The target was a DUF1840 domain-containing protein from Alcaligenaceae.

Target sequence: MLVVFHSKAAAEVLMFKEHALPILKAAGKPYTDSMPDRGVITRDQLAQAIAGIENAISANPDSAIPFDNDQNDSKEHPVSQAVSFRRRAWPLLAMLKLSRDEDADVLWEPAPTTW

Starting antibody Fv, numbered sequentially along each chain: VH: EVQLVQSGAEVKKPGASVKVSCKASGYTFAIYFMYWVRQAPGQGLEWIGEIFPYIDYTNFNEKFKSRATLTVDTSTSTAYLELSSLRSEDTAVYYCARLDEVSYWGQGTLVTVSS VL: DIQMTQSPSSLSASVGDRVTITCKASQNINKYLAWFQQKPGKAPKGLIYSASYLQSGVPSRFSGSGSGTDFTLTISSLQPEDFATYYCQQDYGGSITFGQGTKVEIK

Backbone model:
Amino acid sequence: MLVVFHSKAAAEVLMFKEHALPILKAAGKPYTDSMPDRGVITRDQLAQAIAGIENAISANPDSAIPFDNDQNDSKEHPVSQAVSFRRRAWPLLAMLKLSRDEDADVLWEPAPTTW
Amino acid sequence: EVQLVQSGAEVKKPGASVKVSCKASGYTFAIYFMYWVRQAPGQGLEWIGEIFPYIDYTNFNEKFKSRATLTVDTSTSTAYLELSSLRSEDTAVYYCARLDEVSYWGQGTLVTVSS
Amino acid sequence: DIQMTQSPSSLSASVGDRVTITCKASQNINKYLAWFQQKPGKAPKGLIYSASYLQSGVPSRFSGSGSGTDFTLTISSLQPEDFATYYCQQDYGGSITFGQGTKVEIK
């Protein structure tokens, strides 16, 4: 199922629940095998959510590039499952950071069938 | 609505460079990957590279890594592909695209390389 | 790089036929596979994401299945507007790769 993330700080981010689940778990949500169709990361939770997702990206050695840091001069080693996770996580992580800067909640809900 | 509008067709001589623009609208430009793909006449689709504007992260097909440059101007929501040292084999339609959980494609830019 | 091999390279079929196109990855790509339709002189159009999810506005006669290395695009009842070239694409690895394409011609 496709969900849409909303914030007044950024345009919508679309994501399949199967891709969103590991990101939301990294963000500190108590989910295990499934996530709700609707939810919120409140403005007070954003700092923890951002740190959790960044740690998940850094803890995978195949994800050598830190999201918030300047890119190193060292050779990039793109590989494997970590790249596919990072490609999905980066848009949501960027939305969370924009939302933190504007003191805004991030919500998600089922995507409209007419996307 | 999401739209990707590319610059017009180009005719170049071997050894020259070309810079194709892709102006995005209808979404938060900075928080989505932009992909560049080309198609030679009568041939299939070939990935050139990707850019994530928020952190200016780039990743390239090794075939193009030495000749391709991807840049963005976030103030105008515009992505750029520059390809140098052009050869006749670089004659193709060049596309910008968002290839996340949903795809949006530019109309394409024909680049013709002939002496 | 992860190689994507489509079969067949081309086919001819009649309106109303069931058409099946396969895509094989050189390694396990989980479900990180998309299908695109391209008509002559047009940009590609997204059909299927994550192996089996239809993009909004895509007719329900299109379906996708598979995981791991073997994937299938099915058109349950071919229509005249389905004359096109179809591509699979993976975004599992560090490089994005496309299948070579399957041209579908209407008899």
């Amino acid at each position: 199922m496709l969900v849409v993330f909303h914030s007044k700080a950024a345009a919508e981010v679309l994501m399949f629940k199967e891709h969103a689940l590991p990101i939301l778990k990294a963000a500190g949500k108590p989910y295990t095998d499934s996530m709700p169709d609707r939810g919120v990361i409140t403005r007070d939770q954003l700092a923890q959510a951002i740190a959790g997702i960044e740690n998940a990206i850094s803890a995978n050695p195949d994800s050598a590039i830190p999201f918030d840091n300047d890119q190193n001069d060292s050779k990039e080693h793109p590989v494997s499952q970590a790249v596919s996770f990072r490609r999905r996580a980066w848009p949501l992580l960027a939305m969370l950071k924009l939302s933190r800067d504007e003191d805004a909640d991030v919500l998600w809900e089922p995507a409209p069938t007419t996307w | 609505e999401v739209q990707l509008v590319q610059s017009g067709a180009e005719v170049k001589k071997p050894g020259a460079s070309v810079k194709v623009s892709c102006k995005a609208s209808g979404y938060t430009f900075a928080i989505y990957f932009m992909y560049w793909v080309r198609q030679a006449p009568g041939q299939g689709l070939e990935w050139i590279g990707e850019i994530f504007p928020y952190i200016d992260y780039t990743n390239f097909n090794e075939k193009f890594k030495s000749r391709a440059t991807l840049t963005v101007d976030t103030s105008t929501s515009t992505a750029y592909l520059e390809l140098s040292s052009l050869r006749s084999e670089d004659t193709a339609v060049y596309y910008c695209a968002r290839l996340d959980e949903v795809s949006y494609w530019g109309q394409g830019t024909l680049v013709t390389v002939s002496s | 790089d992860i190689q994507m091999t489509q079969s067949p390279s081309s086919l001819s079929a009649s309106v109303g036929d069931r058409v099946t196109i396969t895509c094989k990855a050189s390694q396990n790509i989980n479900k990180y596979l998309a299908w695109f339709q391209q008509k002559p002189g047009k940009a590609p159009k997204g059909l299927i994401y994550s192996a089996s999810y239809l993009q909004s506005g895509v007719p329900s006669r299109f379906s996708g299945s598979g995981s791991g290395t073997d994937f299938t695009l099915t058109i349950s009842s071919l229509q005249p507007e389905d004359f096109a070239t179809y591509y699979c694409q993976q975004d599992y690895g560090g490089s994005i790769t496309f299948g070579q394409g399957t041209k579908v011609e209407i008899k």

All structures and binding effects here were computed, not measured.

The first candidate combined heavy-chain Phe52Leu with light-chain Ser56Ala. If I had to sum up the prediction, it'd be "much worse". Phe52, in CDR-H2, had rested against the target's Phe67, Trp90, Pro91 and Ala94, while Ser56, in CDR-L2, had hydrogen-bonded to the backbone of target Thr114 and Trp115. The variant could not be placed reliably, so either the lost ring or the lost hydroxyl could have been responsible.

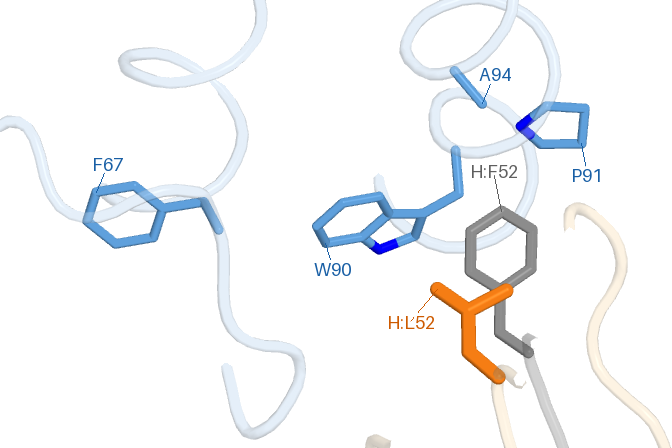
Heavy-chain Phe52Leu beside target Phe67, Trp90, Pro91 and Ala94, with the old side chain gray, the new one orange and target residues blue. The close-ups each come from a single predicted structure, whose polar contacts are dashed; a bond that most other predictions lack is treated as absent in the text.

As a result of heavy-chain Tyr54Leu, predicted affinity was lost. The CDR-H2 tyrosine had covered the target's Phe67, Ala94, Lys97 and Leu98, whereas leucine only grazed Ala94 and the pose moved. Light-chain Tyr53 picked up a hydrogen bond to target Glu18, but hydrophobicity without the ring's reach was apparently not enough.

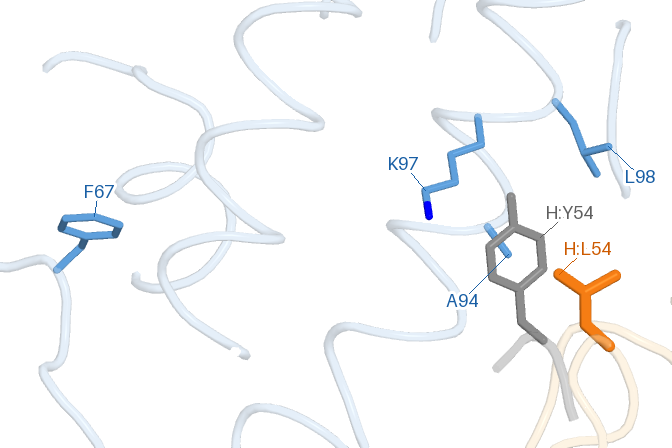
Heavy-chain Tyr54Leu with target Phe67, Ala94, Lys97 and Leu98.

Judged against the incumbent, still the starting design, heavy-chain Phe52Thr plus light-chain Tyr53Ile conferred greatly diminished predicted binding. These swaps removed the ring beside target Trp90 and Pro91 and a CDR-L2 ring that lay on target Phe16. Both replacements were smaller and beta-branched, probably poor substitutes for flat faces, but no dependable pose emerged to separate their effects.

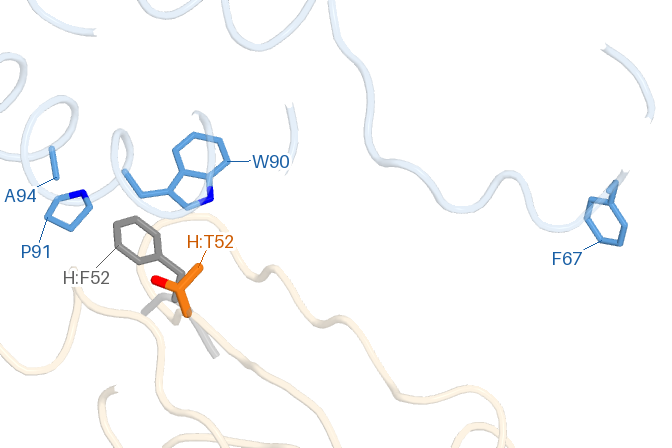
Heavy-chain Phe52Thr with target Phe67, Trp90, Pro91 and Ala94.

So, heavy-chain Phe33Trp with Phe52Tyr versus the incumbent: the variant was expected to bind far more weakly. Phe33, in CDR-H1, had sat against the target's Arg87 and Trp90, and Phe52 also met Trp90. Both positions stayed aromatic, yet the complex could not be modelled with confidence. I'd suspect little room for extra bulk or a hydroxyl there.

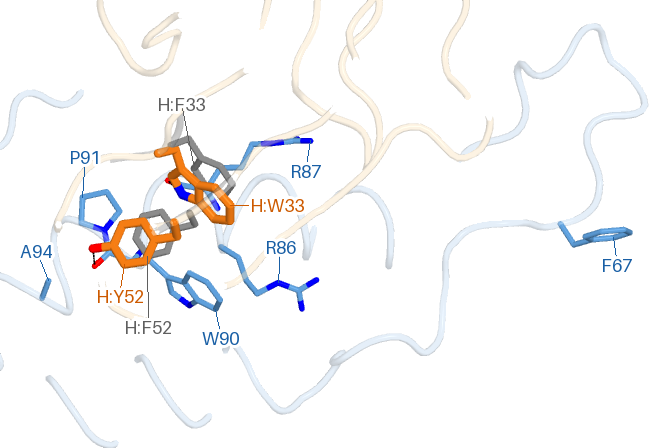
Heavy-chain Phe33Trp and Phe52Tyr around target Arg87, Trp90, Pro91 and Ala94.

My verdict on heavy-chain Tyr57Lys, going by the prediction, would be "much worse". This CDR-H2 tyrosine had hydrogen-bonded to target Arg86 and leaned on Trp90. Lysine still touched Trp90 and made a salt bridge to target Asp62, but the pose shifted, separating heavy-chain Tyr54 from target Lys97 and heavy-chain Glu101 from target Leu14. The ring may have been steadying the wider interface.

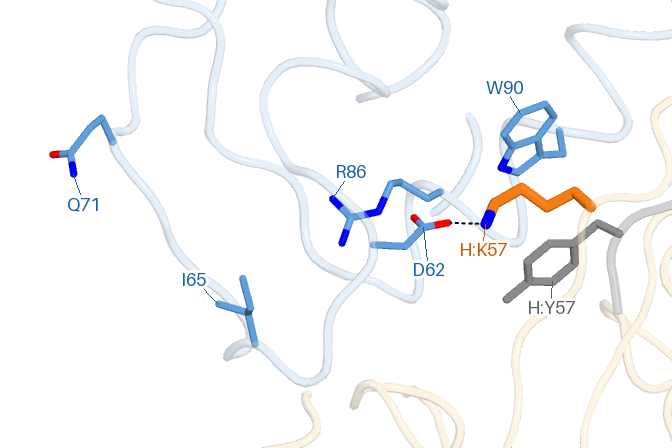
Heavy-chain Tyr57Lys with target Asp62, Arg86 and Trp90.

With heavy-chain Glu50Tyr and Thr58Gln, a great deal of computed affinity was lost. In CDR-H2, Glu50 had formed a salt bridge with target Arg87, while Thr58 only brushed target Gln71. Trading that counter-charge for a bulky neutral ring seemed the likelier problem, though the swaps came together and gave no trustworthy pose.

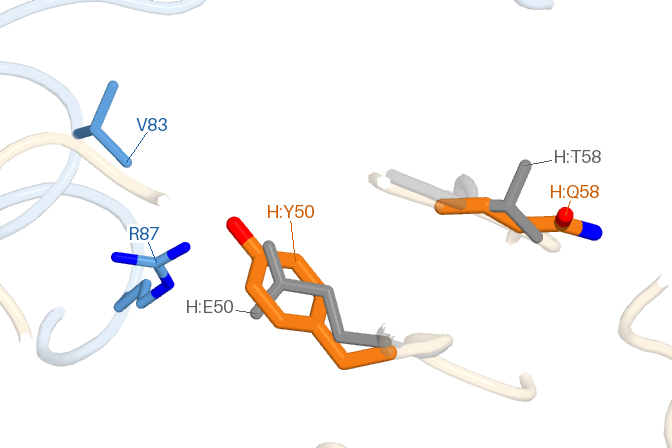
Heavy-chain Glu50Tyr and Thr58Gln laid onto the earlier design's pose, with target Val83 and Arg87.

Relative to the incumbent, heavy-chain Ile31Met with Phe33Leu sharply diminished modelled binding. These CDR-H1 positions had supplied an isoleucine against target Ala94 and a ring against target Arg87 and Trp90. The replacements were still hydrophobic, so shape may have mattered, but the placement was too uncertain to show how.

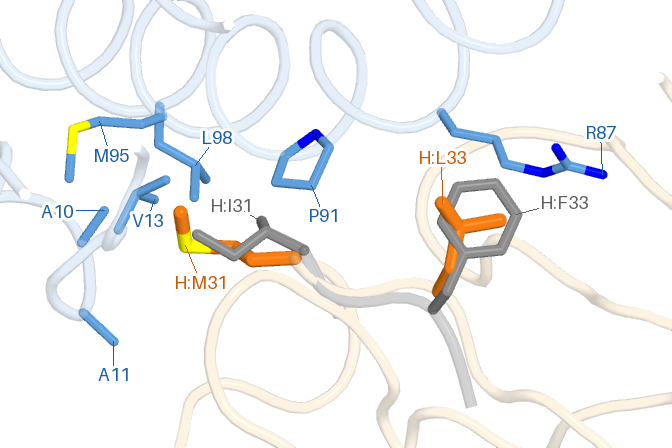
Heavy-chain Ile31Met and Phe33Leu near target Val13, Arg87, Pro91 and Met95.

Heavy-chain Tyr57Phe versus the incumbent: they were predicted to bind about the same. Phenylalanine kept the contact with target Trp90 and gave up the hydrogen bond to Arg86. Elsewhere, light-chain Asn30 and Tyr92 reached target Glu76, and Tyr92 also met Ser84. Set beside the lysine result, this suggested that the ring mattered more than its hydroxyl. The swap was not kept.

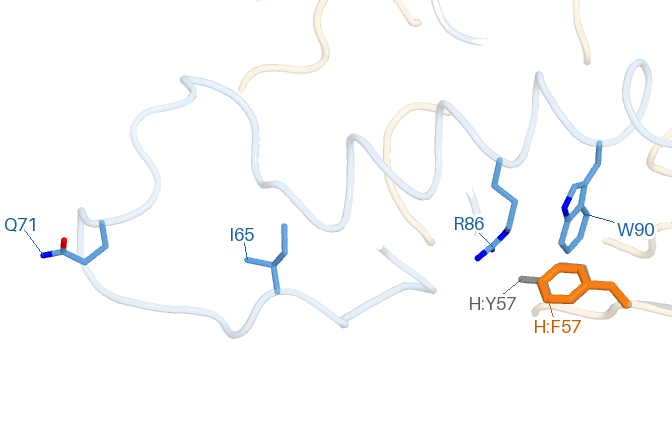
Heavy-chain Tyr57Phe with target Arg86 and Trp90.

In a word, the prediction for heavy-chain Tyr54Asp was "worse". Like leucine, aspartate left the target's Phe67, Lys97 and Leu98 and scarcely reached Ala94, with no salt bridge to the lysine. The pose moved, light-chain Tyr53 gained its bond to target Glu18, and heavy-chain Glu101 lost target Leu14. Similar outcomes from such different side chains pointed to the missing ring.

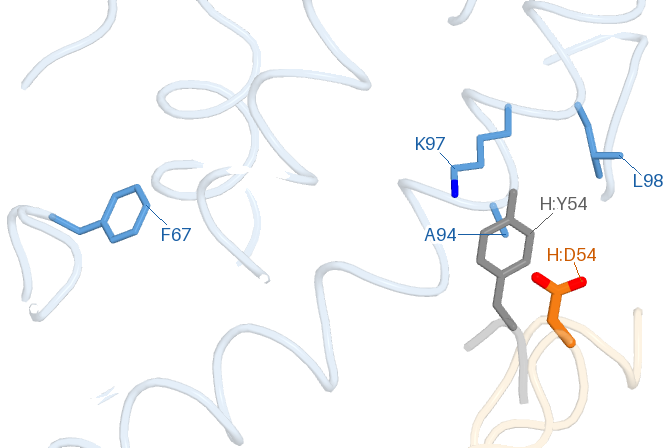
Heavy-chain Tyr54Asp with target Phe67, Ala94, Lys97 and Leu98.

As a result of light-chain Gly94Ile, predicted affinity was gained, and this candidate became the incumbent. The CDR-L3 backbone kept its hydrogen bond to target Arg87, the new side chain met target Val83, and light-chain Tyr53 bonded to target Glu18. The added contact might have helped, as might replacing a flexible glycine in a loop that bound through its backbone.

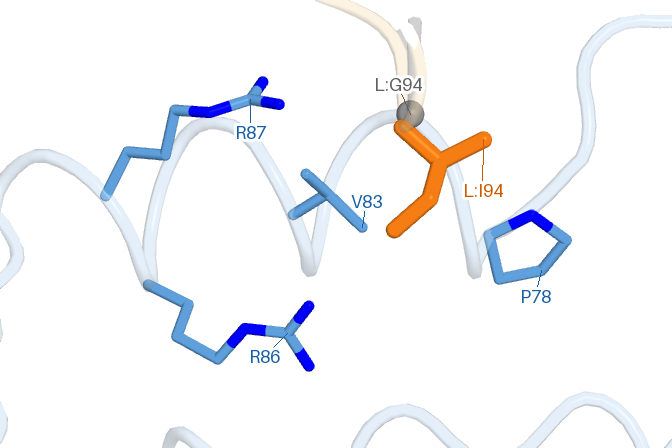
Light-chain Gly94Ile with target Val83, Arg86 and Arg87.

Judged against this new incumbent, light-chain Gln27Ser with Ile94Asp conferred essentially no change in computed binding. Gln27, in CDR-L1, had only skimmed target Ser80, and serine made no lasting contact. Aspartate lost target Val83 but kept the backbone bond to Arg87, while light-chain Tyr92 gained target Ser84. That weakened the case for Val83 as the source of isoleucine's benefit. Neither swap was retained.

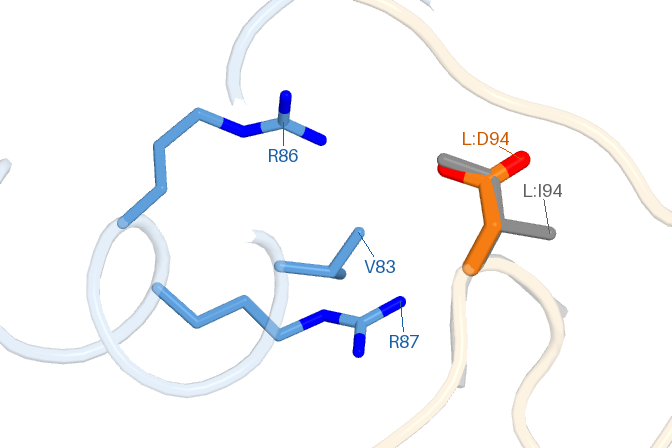
Light-chain Ile94Asp with target Val83, Arg86 and Arg87.

So, heavy-chain Glu101Tyr with light-chain Tyr32Glu versus the incumbent: the variant was predicted to bind tighter, and both swaps were carried forward. In CDR-H3, Glu101 had touched target Met15 and Phe16, hydrogen-bonded to His19 and the Phe16 backbone, and paired with Arg88. Tyrosine gave up the backbone bond and salt bridge, kept the His19 bond, and spread across Leu2, Leu14, Met15, Phe16 and His19.

Meanwhile, light-chain position 32 in CDR-L1 went from lying against target His19, Ser84 and Arg88 to touching Ser84 and forming its own salt bridge with Arg88. In effect, ring and charge traded places, plausibly covering the hydrophobic strand better while still satisfying the arginine. Neither swap was tested alone.

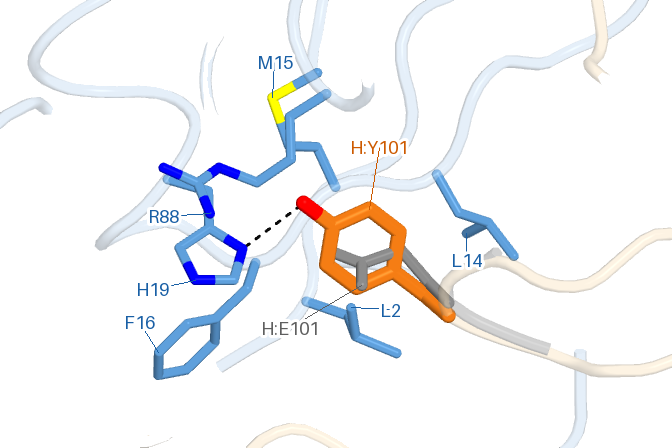
Heavy-chain Glu101Tyr with target Leu2, Leu14, Met15, Phe16, His19 and Arg88.

I'd sum up the prediction for heavy-chain Tyr32His with Tyr54Phe as "better", and this pair joined the incumbent. Histidine preserved the CDR-H1 hydrogen bond to the target's Glu12 backbone and added contact with Val13. Phenylalanine held the same Ala94, Lys97 and Leu98 patch as tyrosine, consistent with the ring being what counted. Heavy-chain Ile31 also reached target Met95, and heavy-chain Val102 reached target Leu14. The fit may have become snugger, but the credit belonged to the pair.

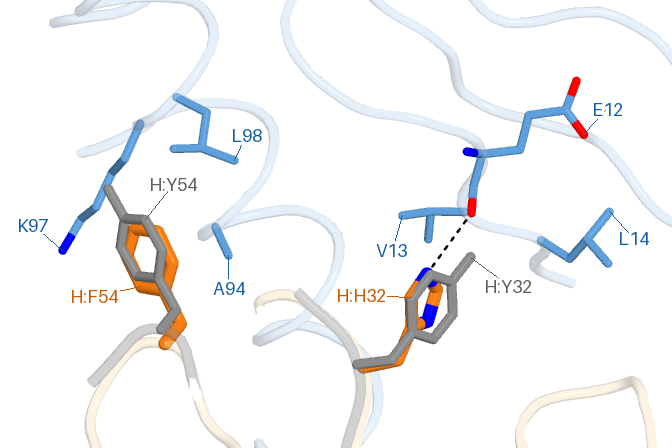
Heavy-chain Tyr32His and Tyr54Phe with target Glu12, Val13, Ala94, Lys97 and Leu98.

Following heavy-chain Ile55Pro and light-chain Ile94Gly, modelled affinity fell steeply. Proline lost isoleucine's contact with target Trp90, though glycine kept the backbone bond to Arg87. The pose shifted, pulling heavy-chain Phe54 off target Ala94 and Leu98 and breaking the bond from heavy-chain Tyr57 to target Arg86. Proline may have distorted CDR-H2, but the candidate also undid an earlier gain.

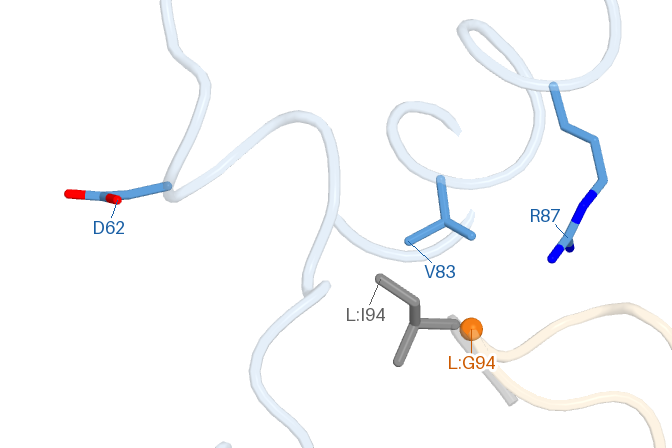
Light-chain Ile94Gly with target Asp62, Val83 and Arg87.

Compared with the incumbent, heavy-chain Tyr27Arg plus Phe33Leu conferred diminished predicted binding. Arginine brought an idle CDR-H1 position against target Ala10 and the Ala9 backbone, and heavy-chain Ile31 gained target Ala11. However, Leu33 kept target Arg87 while losing Trp90. Heavy-chain Thr28 also lost its bond to target Ala11, and heavy-chain Ile31 and Phe52 lost target Met95 and Ala94, respectively. New contacts at the rim apparently did not repay the losses.

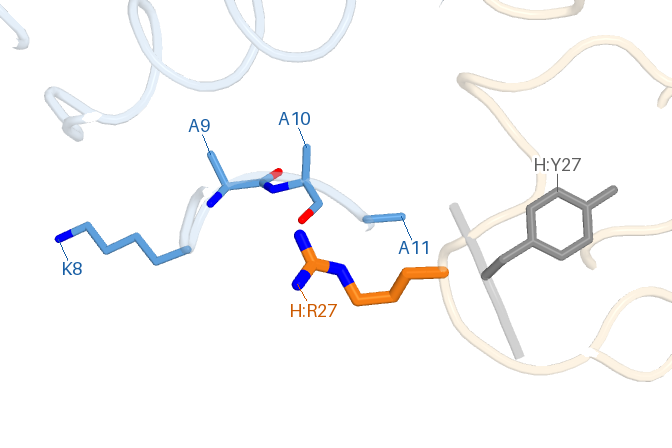
Heavy-chain Tyr27Arg with target Lys8, Ala9, Ala10 and Ala11.

Heavy-chain Glu50Asp with Tyr101Leu versus the incumbent: the variant was expected to bind much more weakly. Aspartate kept the salt bridge to target Arg87, which also gained a bond from heavy-chain Tyr35 but lost one from the light-chain Asp91 backbone. Leucine retained target Leu14 and Phe16 while abandoning Leu2, Met15 and His19. Heavy-chain Tyr57 and Val102 lost target Arg86 and Leu14, respectively. Either shortened side chain could have loosened the fit.

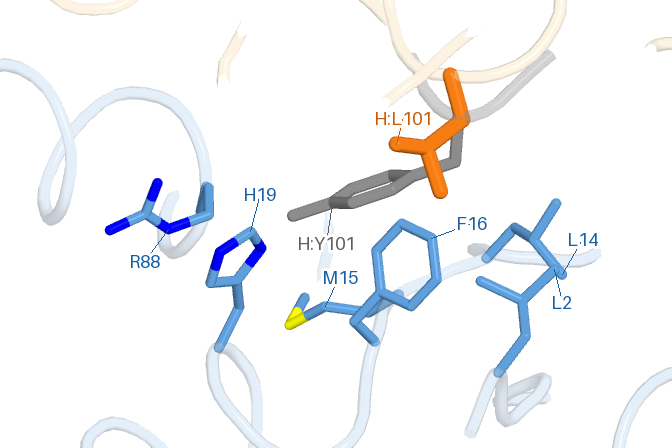
Heavy-chain Tyr101Leu with target Leu2, Leu14, Met15, Phe16 and His19.

If I had to give the computed effect of heavy-chain Val102Ile with light-chain Ile94Val one word, it'd be "neutral". The larger CDR-H3 residue kept target Leu14 and added Trp115. At light-chain 94, isoleucine had by then been contributing only the backbone bond to target Arg87, which valine preserved. Both sites seemed tolerant of small changes, and the incumbent stayed.

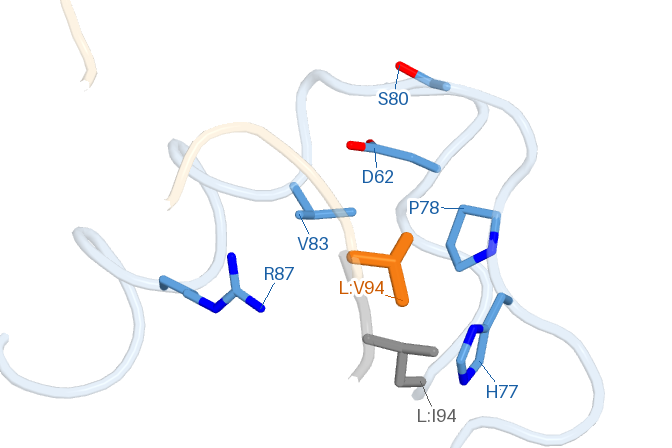
Light-chain Ile94Val with target Val83 and Arg87.

As a result of light-chain Tyr53Lys, predicted affinity was neither appreciably gained nor lost. Lysine still lay against target Phe16 and added a salt bridge to Glu18. Such charge pairs often give back much of their benefit in desolvation, which might explain the draw. The swap was not adopted.

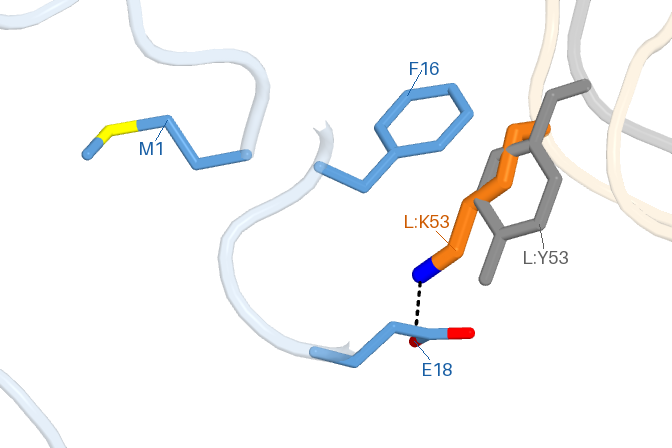
Light-chain Tyr53Lys with target Met1, Phe16 and Glu18.

The best design overall carried heavy-chain Tyr32His, Tyr54Phe and Glu101Tyr, plus light-chain Tyr32Glu and Gly94Ile. It was predicted to bind far better than the start, with a confidently modelled interface.

Final sequence: VH: EVQLVQSGAEVKKPGASVKVSCKASGYTFAIHFMYWVRQAPGQGLEWIGEIFPFIDYTNFNEKFKSRATLTVDTSTSTAYLELSSLRSEDTAVYYCARLDYVSYWGQGTLVTVSS VL: DIQMTQSPSSLSASVGDRVTITCKASQNINKELAWFQQKPGKAPKGLIYSASYLQSGVPSRFSGSGSGTDFTLTISSLQPEDFATYYCQQDYGISITFGQGTKVEIK

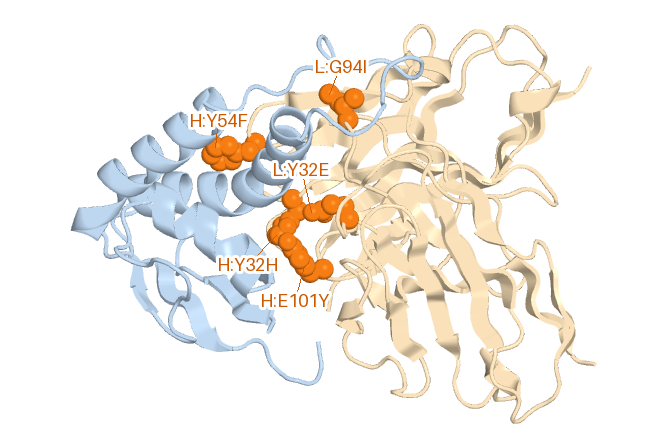
The whole final complex, with the target pale blue, the binder pale orange and side chains that differ from the start as orange spheres.

For this target, the predictions favored aromatic coverage of the helical surface from Trp90 to Leu98: phenylalanine at heavy-chain 33 and 52, and phenylalanine or tyrosine at 54 and 57, with Ile55 alongside. On the target's strand around Leu14 to Phe16, they favored heavy-chain Tyr101, paired with light-chain Glu32 to take over target Arg88. Heavy-chain His32, adopted together with Phe54, held the neighboring target Glu12 and Val13. Target Arg87 was best served by heavy-chain Glu50 and the CDR-L3 backbone, with something other than glycine at light-chain 94.

The predictions argued against non-aromatic residues at heavy-chain 54 or 57. They also disfavored every candidate that altered heavy-chain 33, 50 or 52, put proline at 55 or put leucine at 101, although those swaps all came in pairs. New salt bridges at the edge brought no predicted gain.